Interviewer: The surface this minibinder covers lies along the N-terminal strand of a galectin from Bifurcata and a neighbouring strand near its C-terminus.

The target sequence is: MEYQLAVTDKTIKIGDGILVMGRVTPDAKRFDINLGRDRHNLLLHFNPRFETRDIVCNSKACGVWGQELRESLFPFQQGEEAKISISFDARAVTVTMPGNKEIKFPNRLGMDSAQFFSVAGDFKIKSVKFLNYYAPFAALN

The 65-residue binder starts as: MKLEEFTEAVLALFQELGPKRMTVRGPRYYFEVEIDENGLVVIEAYDRETDELLTRKRYKNLQKQ

The predicted pose of the binder on its target:
């Protein structure tokens, strides 16, 4: 059973954070999180794949996917709760995952704000929060 | 979860997140949420299997700048 949340026309700026909490389904194959201007212009597509146990990250510009970056670090487990945070600046998007593991993905589109956010796939969302002035290291202190 | 309870949860999420539009899909229902021309939050709930509109309700927008 696929779950989806999509939010549009909510401005998320450099320095803001997004905190997602939910449960990876027991038979999960994949889920994704997207952040961008709209569905056709994504500064981040974040796609954990349980089938290959890697995380595929990409950008999309004017409907065209960029070059995939694959991360073999895979801190997700089927059936388990996961907390994921996302923030970005002019140079990179930072995704923090279970076990305080991080991925940085380049800000290829040069976006300084986003208006679209989605979570979809084999991830049952429990909460989402948009945080102004988010500082990952400060939040941990 | 009953439709009315799920609708209330969707409204609460929309108010907290502050978007102009939101969609939520679950196993039995899906929701489309937007702010209408009068500034009200409109929530439409659909049957996931048949795509039939089940409810349409309007709420005061409690989102703050």
């Amino acid at each position: 059973m696929e779950y989806q949340l999509a939010v549009t026309d909510k401005t998320i700026k450099i320095g803001d954070g997004i905190l997602v909490m939910g449960r990876v389904t027991p038979d999960a194959k994949r889920f994704d999180i997207n952040l961008g201007r709209d569905r056709h212009n994504l500064l981040l597509h974040f796609n954990p794949r349980f089938e290959t146990r890697d995380i595929v990250c990409n950008s999309k510009a004017c409907g065209v996917w960029g070059q995939e970056l694959r991360e073999s670090l895979f801190p997700f487990q089927q059936g388990e709760e996961a907390k994921i945070s996302i923030s970005f600046d002019a140079r990179a998007v930072t995704v923090t995952m279970p076990g305080n593991k991080e991925i940085k993905f380049p800000n290829r589109l040069g976006m300084d704000s986003a208006q679209f956010f989605s979570v979809a796939g084999d991830f049952k969302i429990k909460s989402v929060k948009f945080l102004n002035y988010y500082a990952p290291f400060a939040a941990l202190n | 979860m009953k439709l009315e309870e799920f609708t209330e949860a969707v409204l609460a999420l929309f108010q907290e997140l502050g978007p102009k539009r939101m969609t939520v899909r679950g196993p039995r229902y899906y929701f489309e949420v937007e702010i209408d021309e009068n500034g009200l939050v409109v929530i439409e709930a659909y049957d996931r299997e048949t795509d039939e509109l089940l409810t349409r309700k309007r709420y005061k927008n409690l989102q703050k700048q």

How do they meet?

Designer: The binder's first strand pairs with the target's N-terminal strand, with its first helix alongside. All structures here are modelled, and binding effects are predicted by scoring them, with nothing measured. Each mutant is compared with the template, the best design so far.

Interviewer: What does E16L do in the helix?

Designer: Predicted binding is much weaker. Binder Glu16 only grazes target Val128 and Lys129, yet with leucine the binder cannot be placed reliably. Such light contacts don't explain the loss.

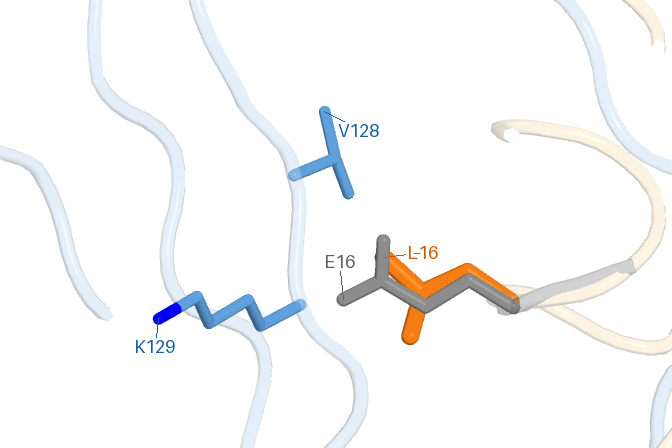
E16L laid onto the template's pose, with the old side chain gray, the new one orange, and target Val128 and Lys129 blue. Dashes in these pictures mark polar contacts in a single prediction; a bond that most other predictions lack is treated as absent in the text.

Interviewer: And next door, L17K?

Designer: Computed binding goes down sharply. Binder Leu17 rests against target Val128 and Phe130, while its backbone hydrogen-bonds to target Lys10. The mutant has no convincing docked arrangement, plausibly because a charge suits that hydrophobic patch poorly.

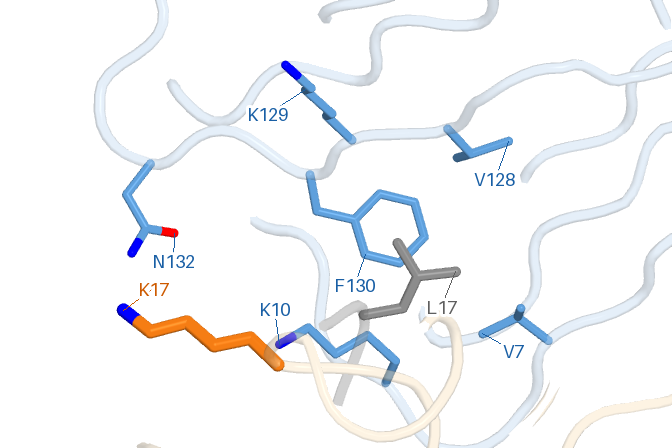
L17K laid onto the template's pose, near target Lys10, Val128 and Phe130.

Interviewer: What about P19H, in the loop after the helix?

Designer: It is far inferior by the score. Binder Pro19 sits against target Val7, and histidine leaves the complex uncertain. Proline's compact, rigid ring may shape the entry into the pairing strand.

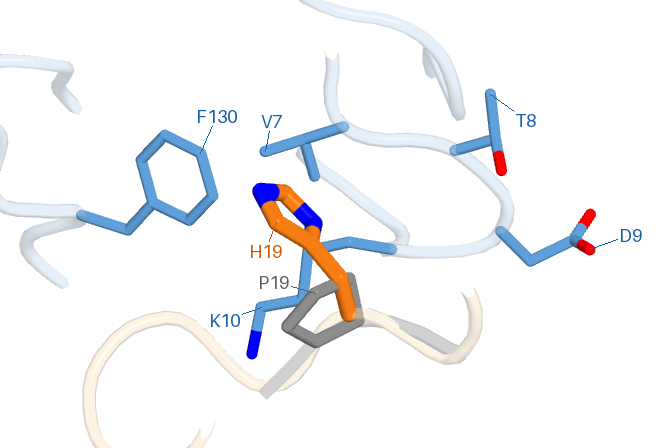
P19H laid onto the template's pose, near target Val7 through Lys10.

Interviewer: Within that strand, how does V24M fare?

Designer: Predicted binding is about the same, so valine stays. Either side chain only brushes target Gln4 and Leu5, and the extra length seems to add nothing.

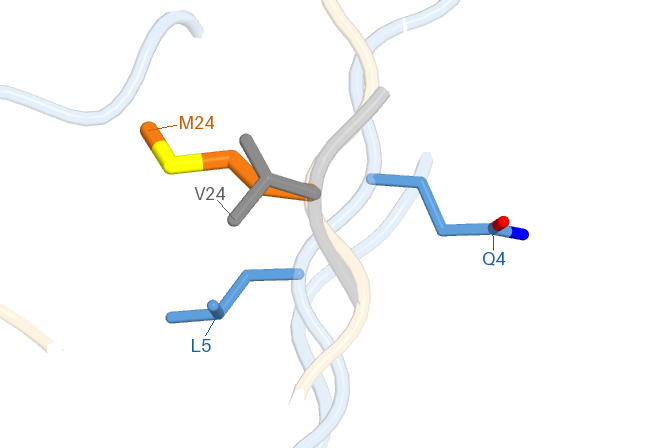
V24M beside target Gln4 and Leu5.

Interviewer: What happens with G26F, in the loop beyond the strand?

Designer: Predicted binding is much stronger, and this mutant becomes the template. Glycine has no steady contact, whereas phenylalanine lies against target Met1, Glu2 and Tyr3. Binder Ala9 also gains contact with target Met1, and binder Leu13 and Val24 with target Tyr3. Binder Leu17 and Arg25 lose their packing against target Val128 and Gln4, respectively, but the new, largely hydrophobic cluster apparently outweighs that.

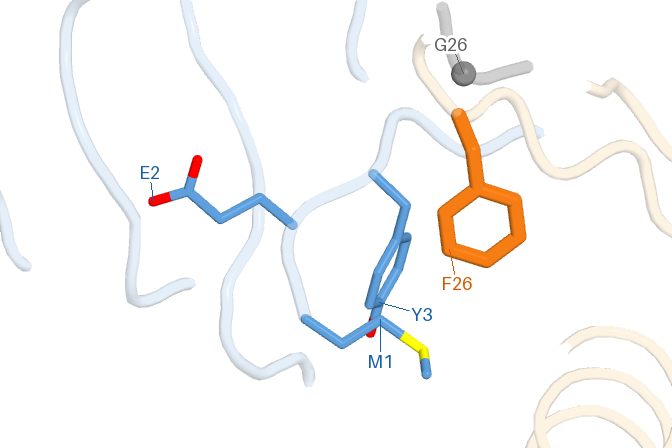
G26F beside target Met1, Glu2 and Tyr3.

Interviewer: Back in the helix, what does A9E do?

Designer: Computed binding holds about level, and the template keeps alanine. Both residues touch target Met1; perhaps glutamate uses its carbon stem and leaves its charge in water.

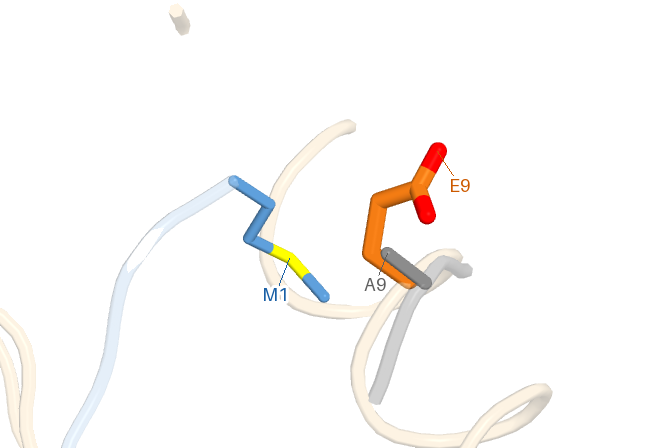
A9E beside target Met1.

Interviewer: How about L17Q?

Designer: This mutant is far inferior by the score. The template's leucine contacts target Phe130, while glutamine yields no dependable complex. Since glutamine is neutral, lost hydrophobic packing may matter here even without a charge.

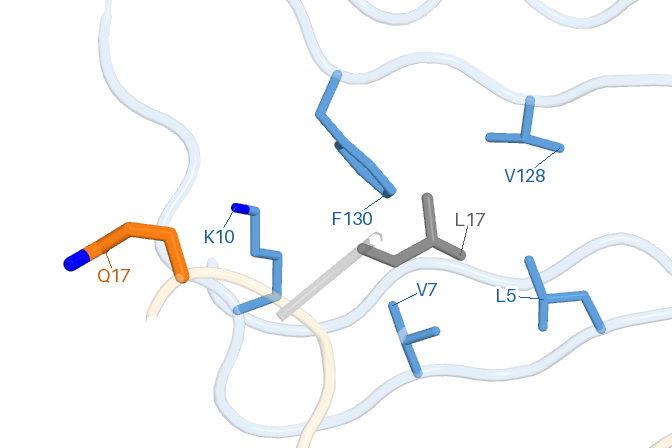
L17Q laid onto the template's pose, near target Lys10, Val128 and Phe130.

Interviewer: And L17G?

Designer: Computed binding goes down steeply, and the binder's placement becomes uncertain. Glycine removes the side chain that meets target Phe130 and may also loosen the helix.

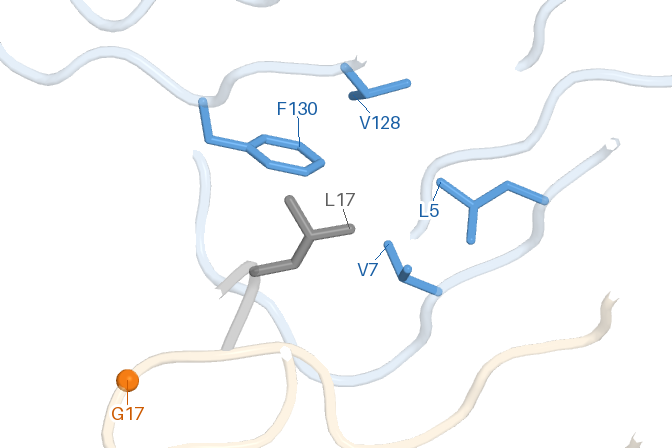
L17G laid onto the template's pose, near target Val128 and Phe130.

Interviewer: What comes of M22F in the strand?

Designer: Predicted binding is far weaker. Phenylalanine contacts target Leu5 and Val7 just as methionine does, but the backbone hydrogen bond between binder Lys20 and target Thr8 disappears. The stiff ring may push the paired strands apart.

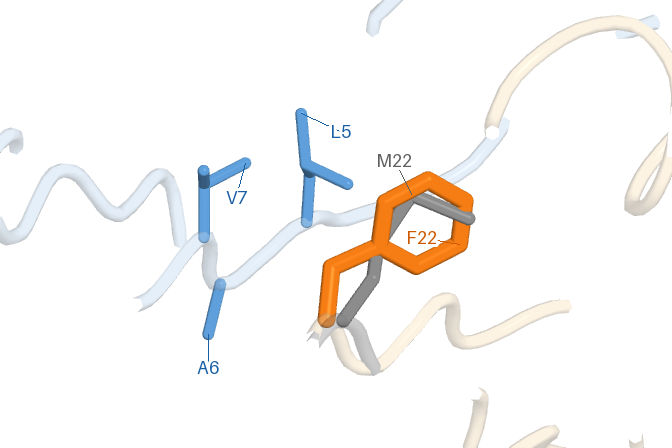
M22F beside target Leu5, Ala6 and Val7.

Interviewer: And its neighbour, with R21G?

Designer: Computed binding goes up, so this replacement joins G26F in the template. Arginine lies against target Thr8 and pairs with its backbone. Glycine gives up the packing, keeps the pairing and adds a hydrogen bond from its own backbone to Thr8, possibly because its flexibility lets the strand settle more closely.

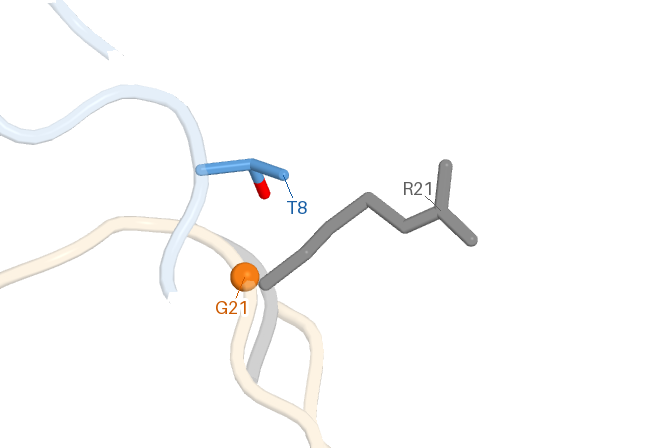
R21G beside target Thr8.

Interviewer: What does P19A do to the loop?

Designer: It makes predicted binding weaker. Where proline packs against target Val7, alanine only skims the stretch from Val7 to Lys10, and binder Met22 loses its Val7 contact too. As with histidine, this suggests that proline helps position the strand.

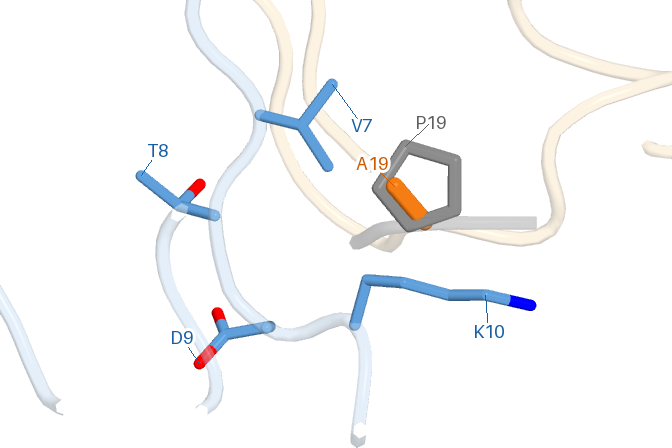
P19A beside target Val7, Thr8, Asp9 and Lys10.

Interviewer: How does G21Y compare with the template?

Designer: It is inferior by the score. Tyrosine keeps the backbone pairing with target Thr8 and leans against that residue, but glycine's additional hydrogen bond goes, as does the backbone bond between binder Lys20 and target Asp9. The packing seems a poor exchange.

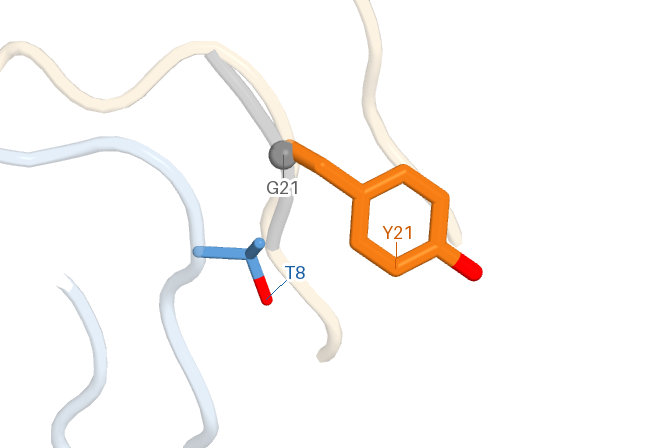
G21Y beside target Thr8.

Interviewer: What about F26L?

Designer: Computed binding goes down. Phenylalanine covers target Met1 and Tyr3, whereas leucine scarcely reaches target Glu2 and Tyr3. This loop position probably needs the ring's breadth as well as its hydrophobicity.

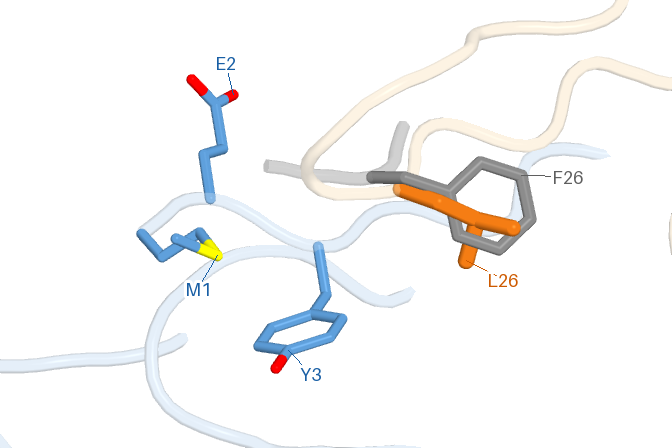
F26L beside target Met1, Glu2 and Tyr3.

Interviewer: And G21S?

Designer: Predicted binding is weaker. Serine still pairs with target Thr8, but like tyrosine it forfeits the additional bond there and the one from binder Lys20 to target Asp9. Even a small side chain appears to restrict the backbone.

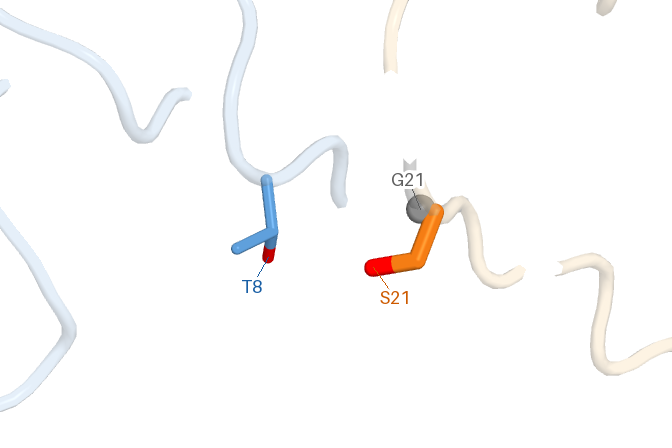
G21S beside target Thr8.

Interviewer: Where does L17F land?

Designer: It is far inferior by the score. Phenylalanine touches target Leu5 and Val128 as well as Phe130, but leucine's backbone bond to target Lys10 is gone, along with the pairing of binder Lys20 and target Asp9. The added bulk may displace this end of the interface.

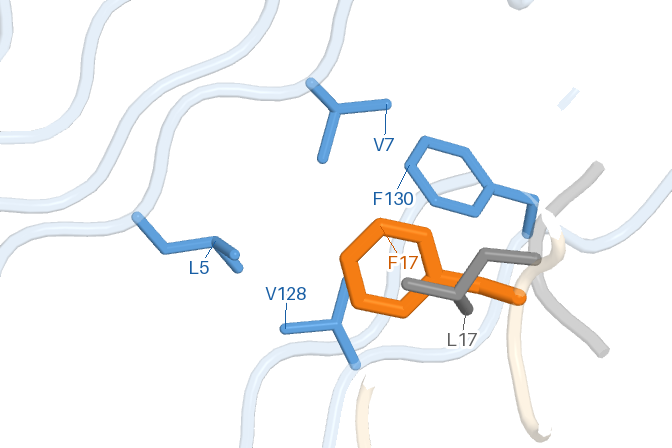
L17F beside target Leu5, Val7, Val128 and Phe130.

Interviewer: What is the effect of M22S?

Designer: Computed binding goes down a long way. Methionine spans target Leu5 and Val7, and with serine no reliable arrangement emerges. A short polar group presumably cannot cover those hydrophobic side chains.

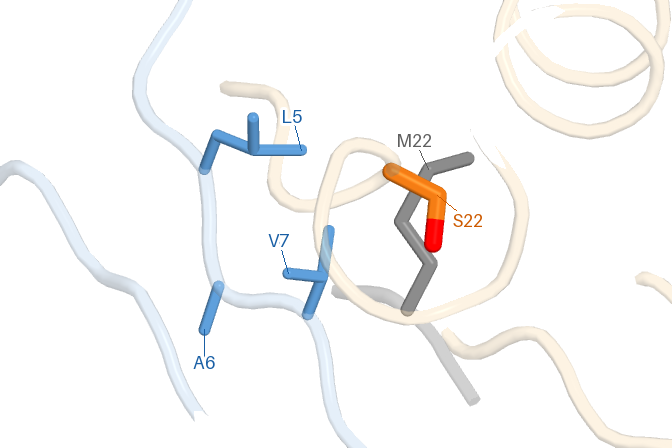
M22S laid onto the template's pose, near target Leu5, Ala6 and Val7.

Interviewer: How does the helix take A9W?

Designer: Predicted binding is much weaker. Alanine's contact with target Met1 gives way to a glancing touch on target Ile125 and Lys126. Binder Phe6 also loses target Met1, and binder Leu13 and Val24 lose target Tyr3. New contacts from binder Leu13 to target Leu5 and binder Arg25 to target Gln4 don't compensate. Since glutamate is tolerated, tryptophan's bulk is the likely cause.

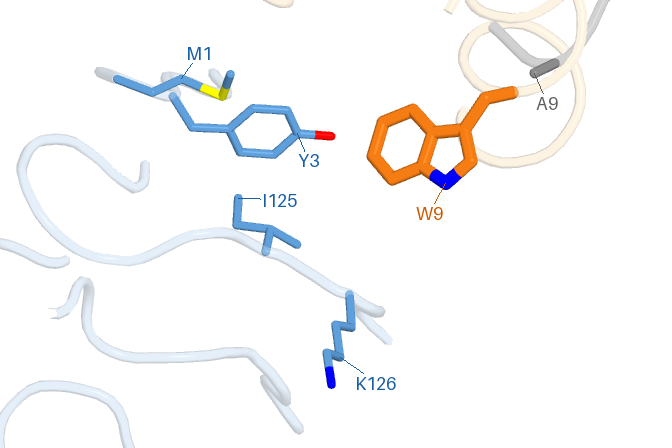
A9W with target Met1, Tyr3, Ile125 and Lys126.

Interviewer: And L13W, one helical turn along?

Designer: That mutant is inferior by the score. Tryptophan meets target Leu5 and Ile125 in place of Tyr3. Binder Phe6 and Ala9 lose target Met1, and binder Val24 loses target Tyr3, suggesting that the large ring disturbs the cluster there.

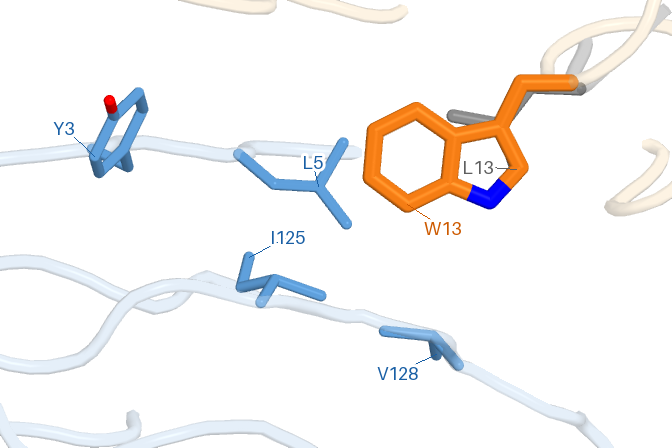
L13W with target Tyr3, Leu5, Ile125 and Val128.

Interviewer: Which design is best overall?

Designer: The one carrying G26F and R21G. Its predicted binding is much stronger than the starting design's, and its interface is modelled with confidence.

Its sequence is: MKLEEFTEAVLALFQELGPKGMTVRFPRYYFEVEIDENGLVVIEAYDRETDELLTRKRYKNLQKQ

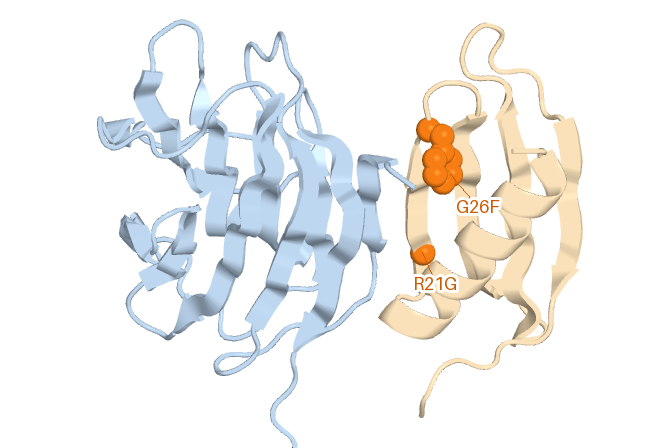
The final complex, with the target pale blue, the binder pale orange, and the replacements R21G and G26F as orange spheres.

Interviewer: So what does this target want from a binder?

Designer: The predictions favor a paired strand with hydrophobic packing at both ends. Binder Lys20, Gly21, Thr23 and Arg25 supply backbone hydrogen bonds along target Gln4, Ala6, Thr8 and Asp9, with glycine preferred at 21 over arginine, tyrosine or serine.

At one end, they favor an aromatic ring at binder position 26, which joins binder Phe6, Ala9, Leu13 and Val24 around target Met1 and Tyr3. Toward the other, they favor binder Leu17 against target Phe130, rigid Pro19 against target Val7, and flexible Met22 across target Leu5 and Val7.

They disfavor polar, very small or aromatic replacements at binder positions 17 and 22, tryptophan at 9 or 13, and leucine in place of Glu16. Extra side-chain contact brings no predicted benefit in these mutants when it costs backbone hydrogen bonds.